The binder covers a surface where short stretches of strand meet several loops, exposing aliphatic side chains, a tyrosine and a few glutamates. The target is an ATPase F1/V1/A1 complex alpha/beta subunit N-terminal domain-containing protein from an Armatimonadota bacterium, and the binder is a 125-residue nanobody.

Target sequence: MVVGKIWRISGPLVIAENMKGAQVYEVVEVGDEALIGEIIGLEGDRAIIQVYEDTGGLTVGEKVVGTGKPLLPY

Starting binder: QVQLVESGGGSVQAGGSLRLSCAASGNTFSLIAMGWFRQGPGKEREGVASIIWNIGKTYYTDSVKGRFTISQDNAKNTIYLQMNSLKPEDTAMYFCAGANTLLVRDGKPSNFAYWGRGTQVTVSS

Predicted starting complex, target first:
Amino acid sequence: MVVGKIWRISGPLVIAENMKGAQVYEVVEVGDEALIGEIIGLEGDRAIIQVYEDTGGLTVGEKVVGTGKPLLPY
Amino acid sequence: QVQLVESGGGSVQAGGSLRLSCAASGNTFSLIAMGWFRQGPGKEREGVASIIWNIGKTYYTDSVKGRFTISQDNAKNTIYLQMNSLKPEDTAMYFCAGANTLLVRDGKPSNFAYWGRGTQVTVSS
């Protein structure tokens, strides 16, 4: 289980750091409210995340928790 | 087309337990989430609990937290609602619902595309 933290928030996009081991298309829980997002890119130990819920309450430094699973089953 | 069939409703005394089941059939590949709603006499339909299939994330309305548990059996395309410590105010028609979206946190019926016919739960004092 990957646990990182929010490094940057830009509208519905969140960049998280400390995301080594995360995978593209992995569903993640973003922030203390555990908003649902999806990793759309990886750069080093950072993940670029599309957040599907309102990000207005998020702040830099909140946790990001990987689920290890994509939205669609295989 | 997705079909949802509830079962397990009935009458119990306050403090009792019931377990509801909902089997999904048809083109279930589009189901991202499922959940339970309830509607009491003269009241609006309200969300009770929901689960996102692939990741197992659950949501509950505050009045049932700690008493009700939603769960899933992927092999049977079935969700369950274990209802413990039942109260008379839990009396309602309980509906199974399915969604093509993961946006089910707020428990709004409008996010759910598929509905069962419902099963009655009656809790007597």
């Amino acid at each position: 289980m990957v646990v990182g933290k929010i490094w940057r928030i830009s509208g519905p996009l969140v960049i998280a750091e400390n995301m080594k081991g995360a995978q593209v298309y992995e569903v993640v829980e973003v922030g203390d409210e555990a908003l649902i997002g999806e990793i759309i890119g990886l750069e080093g130990d950072r993940a670029i995340i599309q957040v599907y819920e309102d990000t207005g309450g998020l702040t830099v430094g909140e946790k990001v928790v990987g689920t290890g699973k994509p939205l669609l089953p295989y | 087309q997705v079909q949802l069939v509830e079962s397990g409703g009935g009458s119990v005394q306050a403090g009792g337990s019931l377990r509801l089941s909902c089997a999904a059939s048809g083109n279930t590949f589009s189901l991202i989430a499922m959940g339970w709603f309830r509607q009491g006499p003269g009241k609006e339909r309200e969300g009770v609990a929901s689960i996102i299939w692939n990741i197992g994330k659950t949501y509950y309305t505050d009045s049932v937290k700690g008493r009700f548990t939603i769960s899933q059996d992927n092999a049977k395309n079935t969700i369950y609602l274990q209802m413990n410590s039942l109260k008379p105010e839990d009396t309602a028609m309980y509906f199974c619902a399915g969604a093509n979206t993961l946006l089910v946190r707020d428990g709004k019926p409008s996010n759910f595309a598929y509905w069962g016919r419902g099963t009655q739960v009656t809790v007597s004092s």

All structures and outcomes here are computed, and no affinity has been measured. Residues are numbered sequentially along each chain, without an antibody numbering scheme.

## Round 1: positions 52 and 104

The binder changes I to L at position 52 in CDR2 and V to I at position 104 in CDR3. I52 rests against target I36, while V104 has no lasting contact. It would seem that the pair leaves predicted affinity higher, and both changes are kept.

L52 still meets I36, and I104 has no steady partner, but binder I32 and N54 now reach target L72. The loops may settle more snugly, though neither change can be credited alone.

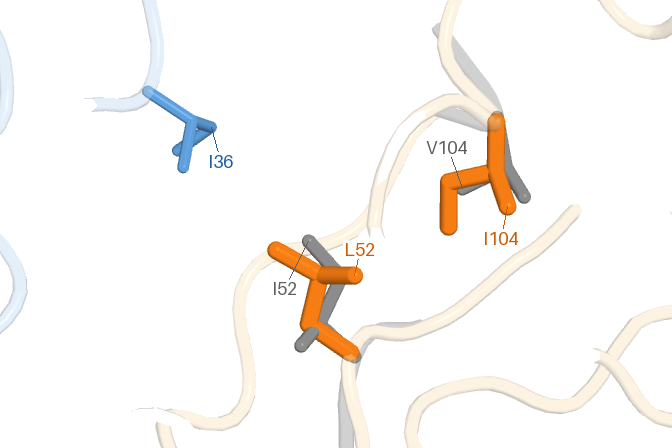
I to L at position 52 and V to I at position 104 are shown with target I36, with old side chains gray, new ones orange and target residues blue. These views use one predicted model apiece and draw its polar contacts as dashes; the discussion ignores those that don't recur across predictions.

## Round 2: position 103

L to Y at position 103 replaces a CDR3 leucine lying against target Y52. If this change is built in, the target is predicted to find the binder a tighter partner, so it joins the running best.

Y103 keeps the contact and adds a hydrogen bond to the Y52 backbone, while binder I55 reaches target K69. Tyrosine probably helps by combining a broad ring with a polar group.

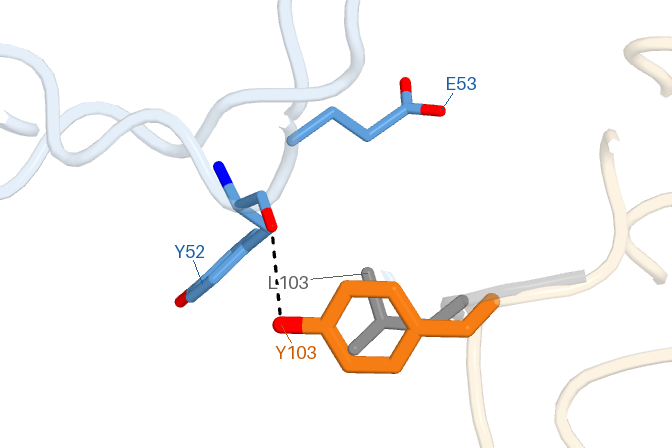
L to Y at position 103 is shown with target Y52 and E53.

## Round 3: positions 32 and 54

The changes are I to L at position 32 in CDR1 and N to R at position 54 in CDR2. Both original residues touch target L71 and L72; N54 also meets P73 and hydrogen-bonds to the P70 backbone. Carrying both changes, the binder is expected to attach far less firmly.

It cannot be placed reliably on the target. Arginine may be too long for the asparagine's niche, but this round does not separate the changes.

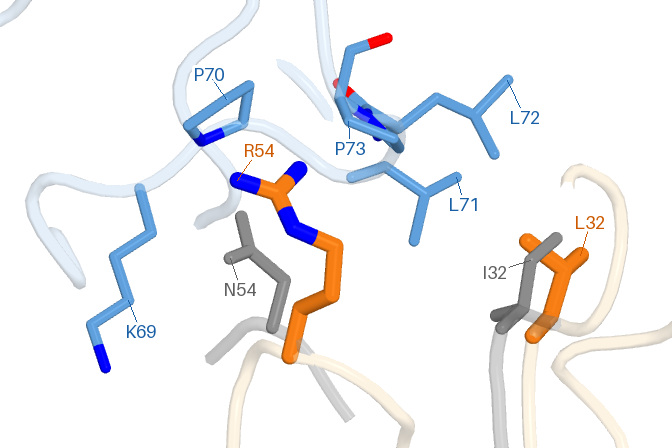
N to R at position 54 and I to L at position 32 are shown with target K69 through P73.

## Round 4: position 103

Y to R at position 103 replaces the tyrosine that lies against target Y52 and bonds to its backbone. In the prediction, this variant engages the target less strongly than the running best does.

R103 keeps the backbone bond but loses the packing, and binder I55 loses target K69. In this version of the loop, the hydrogen bond alone appears insufficient.

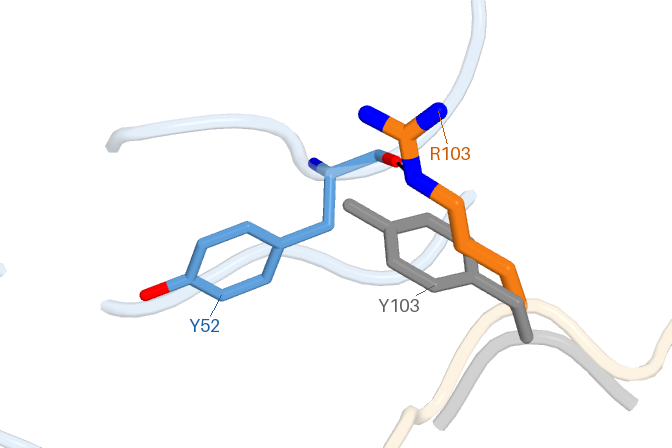
Y to R at position 103 is shown with target Y52.

## Round 5: positions 54 and 55

CDR2 takes N to H at position 54 and I to T at position 55. N54 holds the target's P70 backbone, and I55 lies across target V27, T67 and K69. When these changes are introduced, the modelled complex is far weaker.

No dependable binding arrangement emerges. Histidine may disrupt the backbone bond, and threonine offers less nonpolar surface; either could contribute.

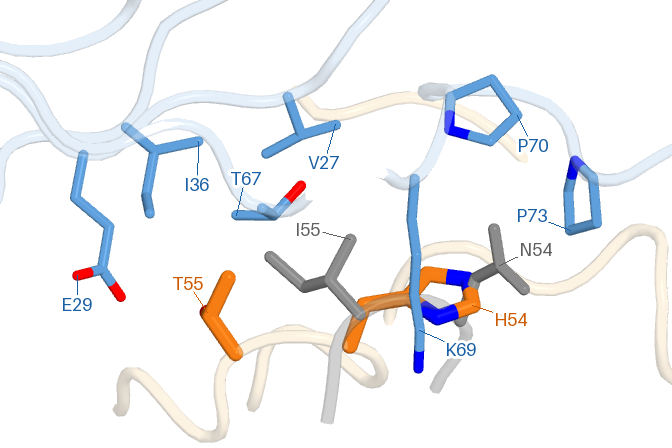
N to H at position 54 and I to T at position 55 are shown with target residues including V27, T67, K69 and P70.

## Round 6: positions 54 and 102

Consider N to D at position 54, the partner of target P70, with L to G at position 102, where a CDR3 leucine touches target I36, Y52 and L71. Relative to the running best, computed affinity is sharply lowered.

The binder's placement becomes uncertain. Aspartate lacks the amide's hydrogen-bond donor, and glycine removes a nonpolar side chain while loosening the loop, so both are plausible causes.

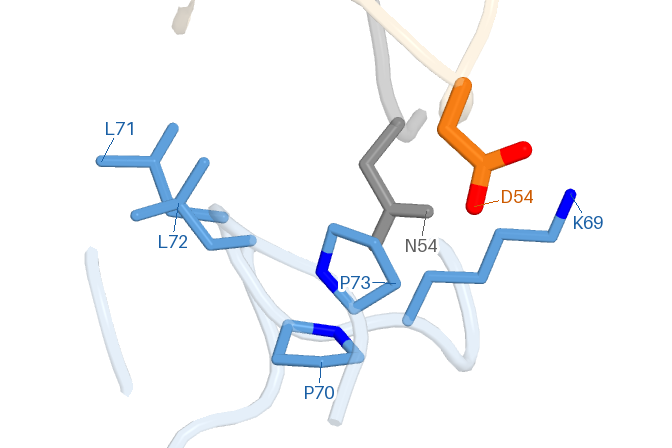
N to D at position 54, laid onto the earlier design's pose, is shown with target K69 through P73.

## Round 7: position 102

L to P at position 102 alone replaces the leucine spanning target I36, Y52 and L71. This change appears to leave predicted affinity lower.

P102 retains Y52 and L71 but misses I36, and binder I55 loses target K69. With tyrosine next to it, the shorter, stiffer proline may gain nothing to offset its reduced reach.

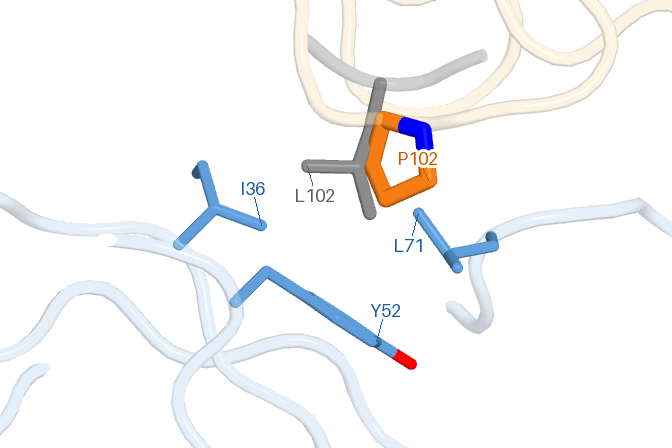
L to P at position 102 is shown with target I36, Y52 and L71.

## Round 8: positions 54 and 103

N to E at position 54 and Y to N at position 103 replace the residues bonded to the target backbone at P70 and Y52, respectively. With both built in, the target is expected to find the binder a much looser partner.

The prediction settles on no trustworthy complex. Glutamate's side chain cannot donate a hydrogen bond and asparagine lacks tyrosine's ring, so both sites may suffer.

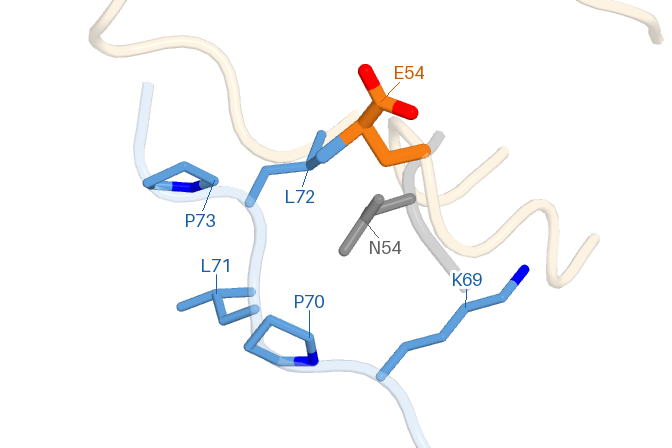
N to E at position 54 is shown with target K69 through P73.

## Round 9: position 32

I to L at position 32 now comes alone, replacing the isoleucine against target L71 and L72. Carrying it, the binder is predicted to attach far less firmly.

L32 touches both target leucines, yet binder I55 loses target T67 and binder L102 loses target I36. Moving the side-chain branch may shift the whole binder. This change could by itself account for a large loss in round 3.

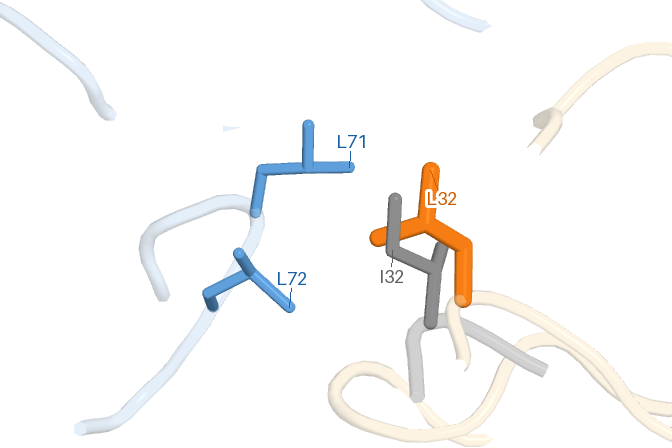
I to L at position 32 is shown with target L71 and L72.

## Round 10: position 54

N to A at position 54 trims the residue that bonds to target P70 and touches L71 through P73. This variant engages the modelled target far less strongly than the running best does.

Its position on the target is unresolved. Since nothing else changes, the asparagine's amide appears central to holding this target loop.

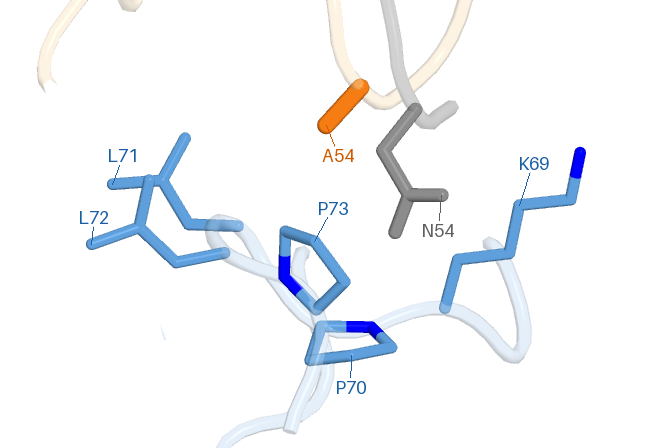
N to A at position 54 is shown with target K69 through P73.

## Round 11: positions 32 and 103

I to L at position 32, beside target L71 and L72, accompanies Y to W at position 103, the partner of target Y52. When both are introduced, the predicted complex is much weaker.

L32 keeps its neighbours, but binder L102 again loses target I36. W103 lies against target Y52 and E53 without the backbone bond. Because L32 is so costly alone, tryptophan's own effect is unclear.

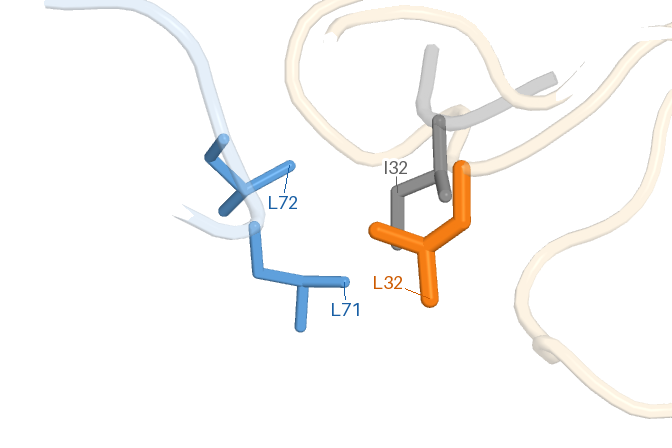
I to L at position 32 is shown with target L71 and L72.

## Round 12: positions 29 and 54

Consider F to W at position 29 in CDR1 with N to S at position 54. F29 only grazes target L72, whereas N54 lies along P70 through P73. Computed affinity falls far below that of the running best.

W29 makes no lasting contact. S54 bonds to the target backbone at P70 and L71 but packs only against L71. Binder I32 loses target L71, and binder L102 loses target I36. Backbone bonding may be insufficient without the surrounding fit, although W29 could also be responsible.

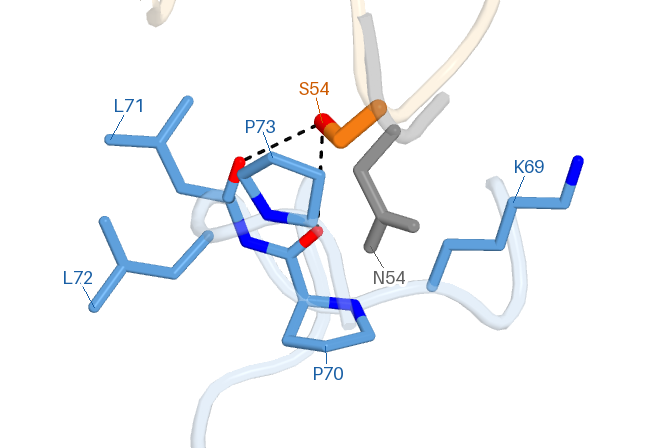
N to S at position 54 is shown with target K69 through P73.

## Round 13: positions 56 and 103

G to S at position 56 alters a CDR2 residue with no steady contact, and Y to L at position 103 replaces the tyrosine bonded to target Y52. The pair seems to leave predicted affinity about where it was, and the running best stands.

S56 finds no regular partner, L103 merely brushes target Y52 and E53, and binder I55 loses target K69. Given round 2, these contacts do not explain the level result; compensation by serine is possible but untested.

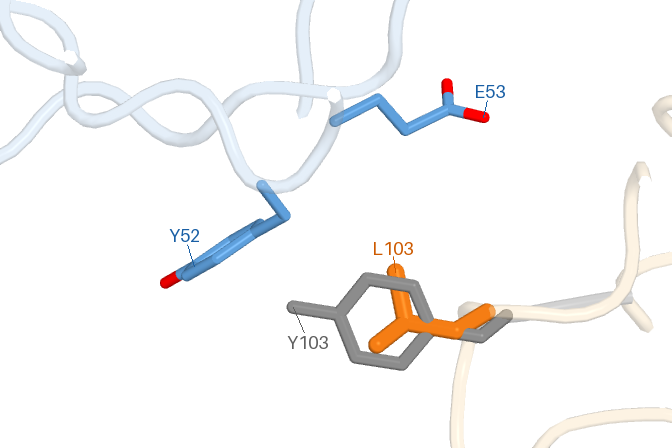
Y to L at position 103 is shown with target Y52 and E53.

## Round 14: positions 102 and 103

L to P at position 102 is combined with Y to R at position 103. L102 touches target I36, Y52 and L71, and Y103 both touches and bonds to Y52. With both changes built in, the target is predicted to find the binder a tighter partner, and the pair is carried forward.

P102 meets Y52 and L71. R103 now packs against Y52 as well as bonding to its backbone, and binder I55 keeps target K69. Each change is unfavourable alone, so proline may shape the loop in a way that suits arginine.

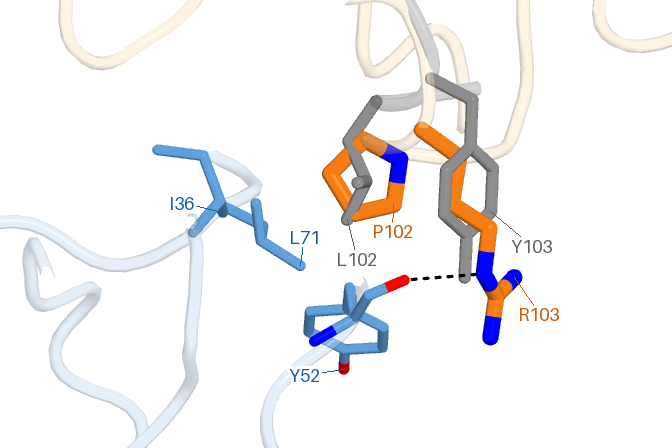
L to P at position 102 and Y to R at position 103 are shown with target I36, Y52 and L71.

## Round 15: position 59

Y to H at position 59 replaces a CDR2 tyrosine that only skims target I36. Carrying this change, the binder is expected to attach much less firmly.

H59 has no steady contact, while binder N54 picks up target L71. These small differences do not explain the loss, though the tyrosine may support the binder's own loops.

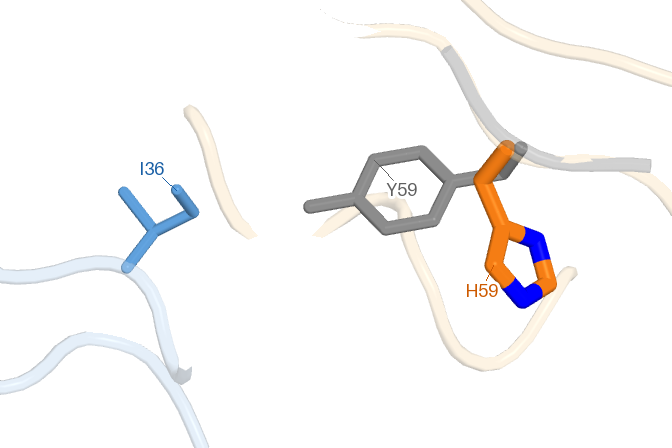
Y to H at position 59 is shown with target I36.

## Round 16: position 105

R to F at position 105 replaces a CDR3 arginine that bonds to the target backbone at E33 and A34 and forms a salt bridge with E53. This variant is predicted to engage the target far less strongly than the running best does.

F105 lies against target Y52 and E53. Binder K57 trades its salt bridge with target E29 for a bond to the A34 backbone, and binder Y59 touches and bonds to target E53. These contacts apparently cannot replace charge pairing on an acidic patch.

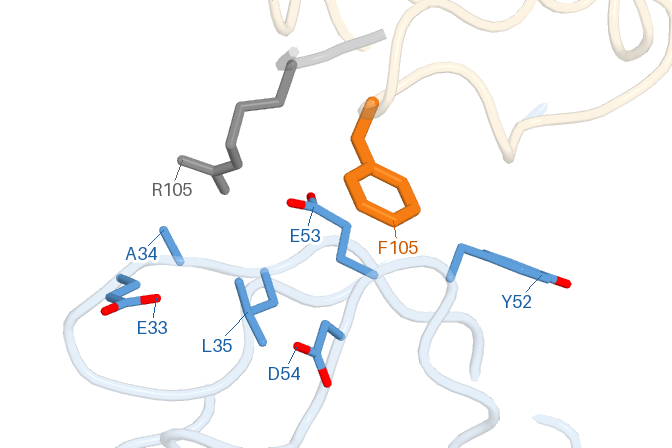
R to F at position 105 is shown with target residues including E33, A34, Y52 and E53.

## What the predictions favor

The best design is that of round 14, with I to L at position 52, L to P at position 102, L to R at position 103 and V to I at position 104. Its interface is modelled with confidence, and its predicted binding is far better than the starting binder's.

Final binder: QVQLVESGGGSVQAGGSLRLSCAASGNTFSLIAMGWFRQGPGKEREGVASILWNIGKTYYTDSVKGRFTISQDNAKNTIYLQMNSLKPEDTAMYFCAGANTPRIRDGKPSNFAYWGRGTQVTVSS

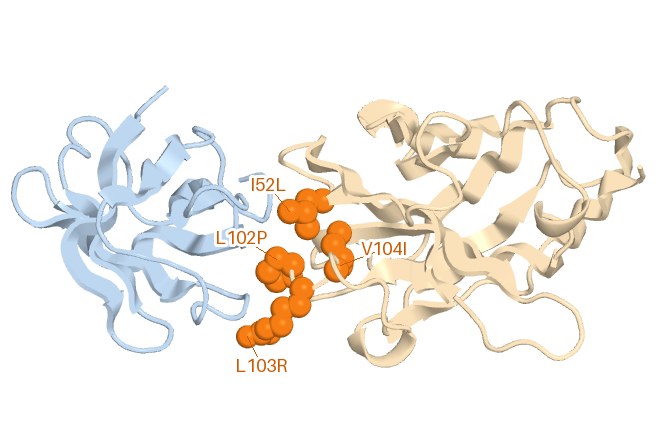
The whole final complex is shown with the target pale blue, the binder pale orange and side chains that differ from the start as orange spheres.

Along the target loop from P70 to P73, the predictions favor isoleucine at binder position 32 and asparagine at 54, supplying branched nonpolar packing and a compact backbone-bonding amide. Leucine at 32 and alanine at 54 each fare poorly alone, as does every pair that replaces N54.

Over target V27 and I36, the favored design places aliphatic L52 and I55, and Y59 is better retained than changed to histidine. The target's glutamates are met by positive charge: binder R105 pairs with E53, where phenylalanine is a poor substitute, and binder K57, never varied, pairs with E29.

At target Y52, the predictions favor a residue at binder position 103 that both packs and bonds to the backbone: tyrosine after L102 or, better, arginine after P102. They argue against introducing that proline or arginine separately.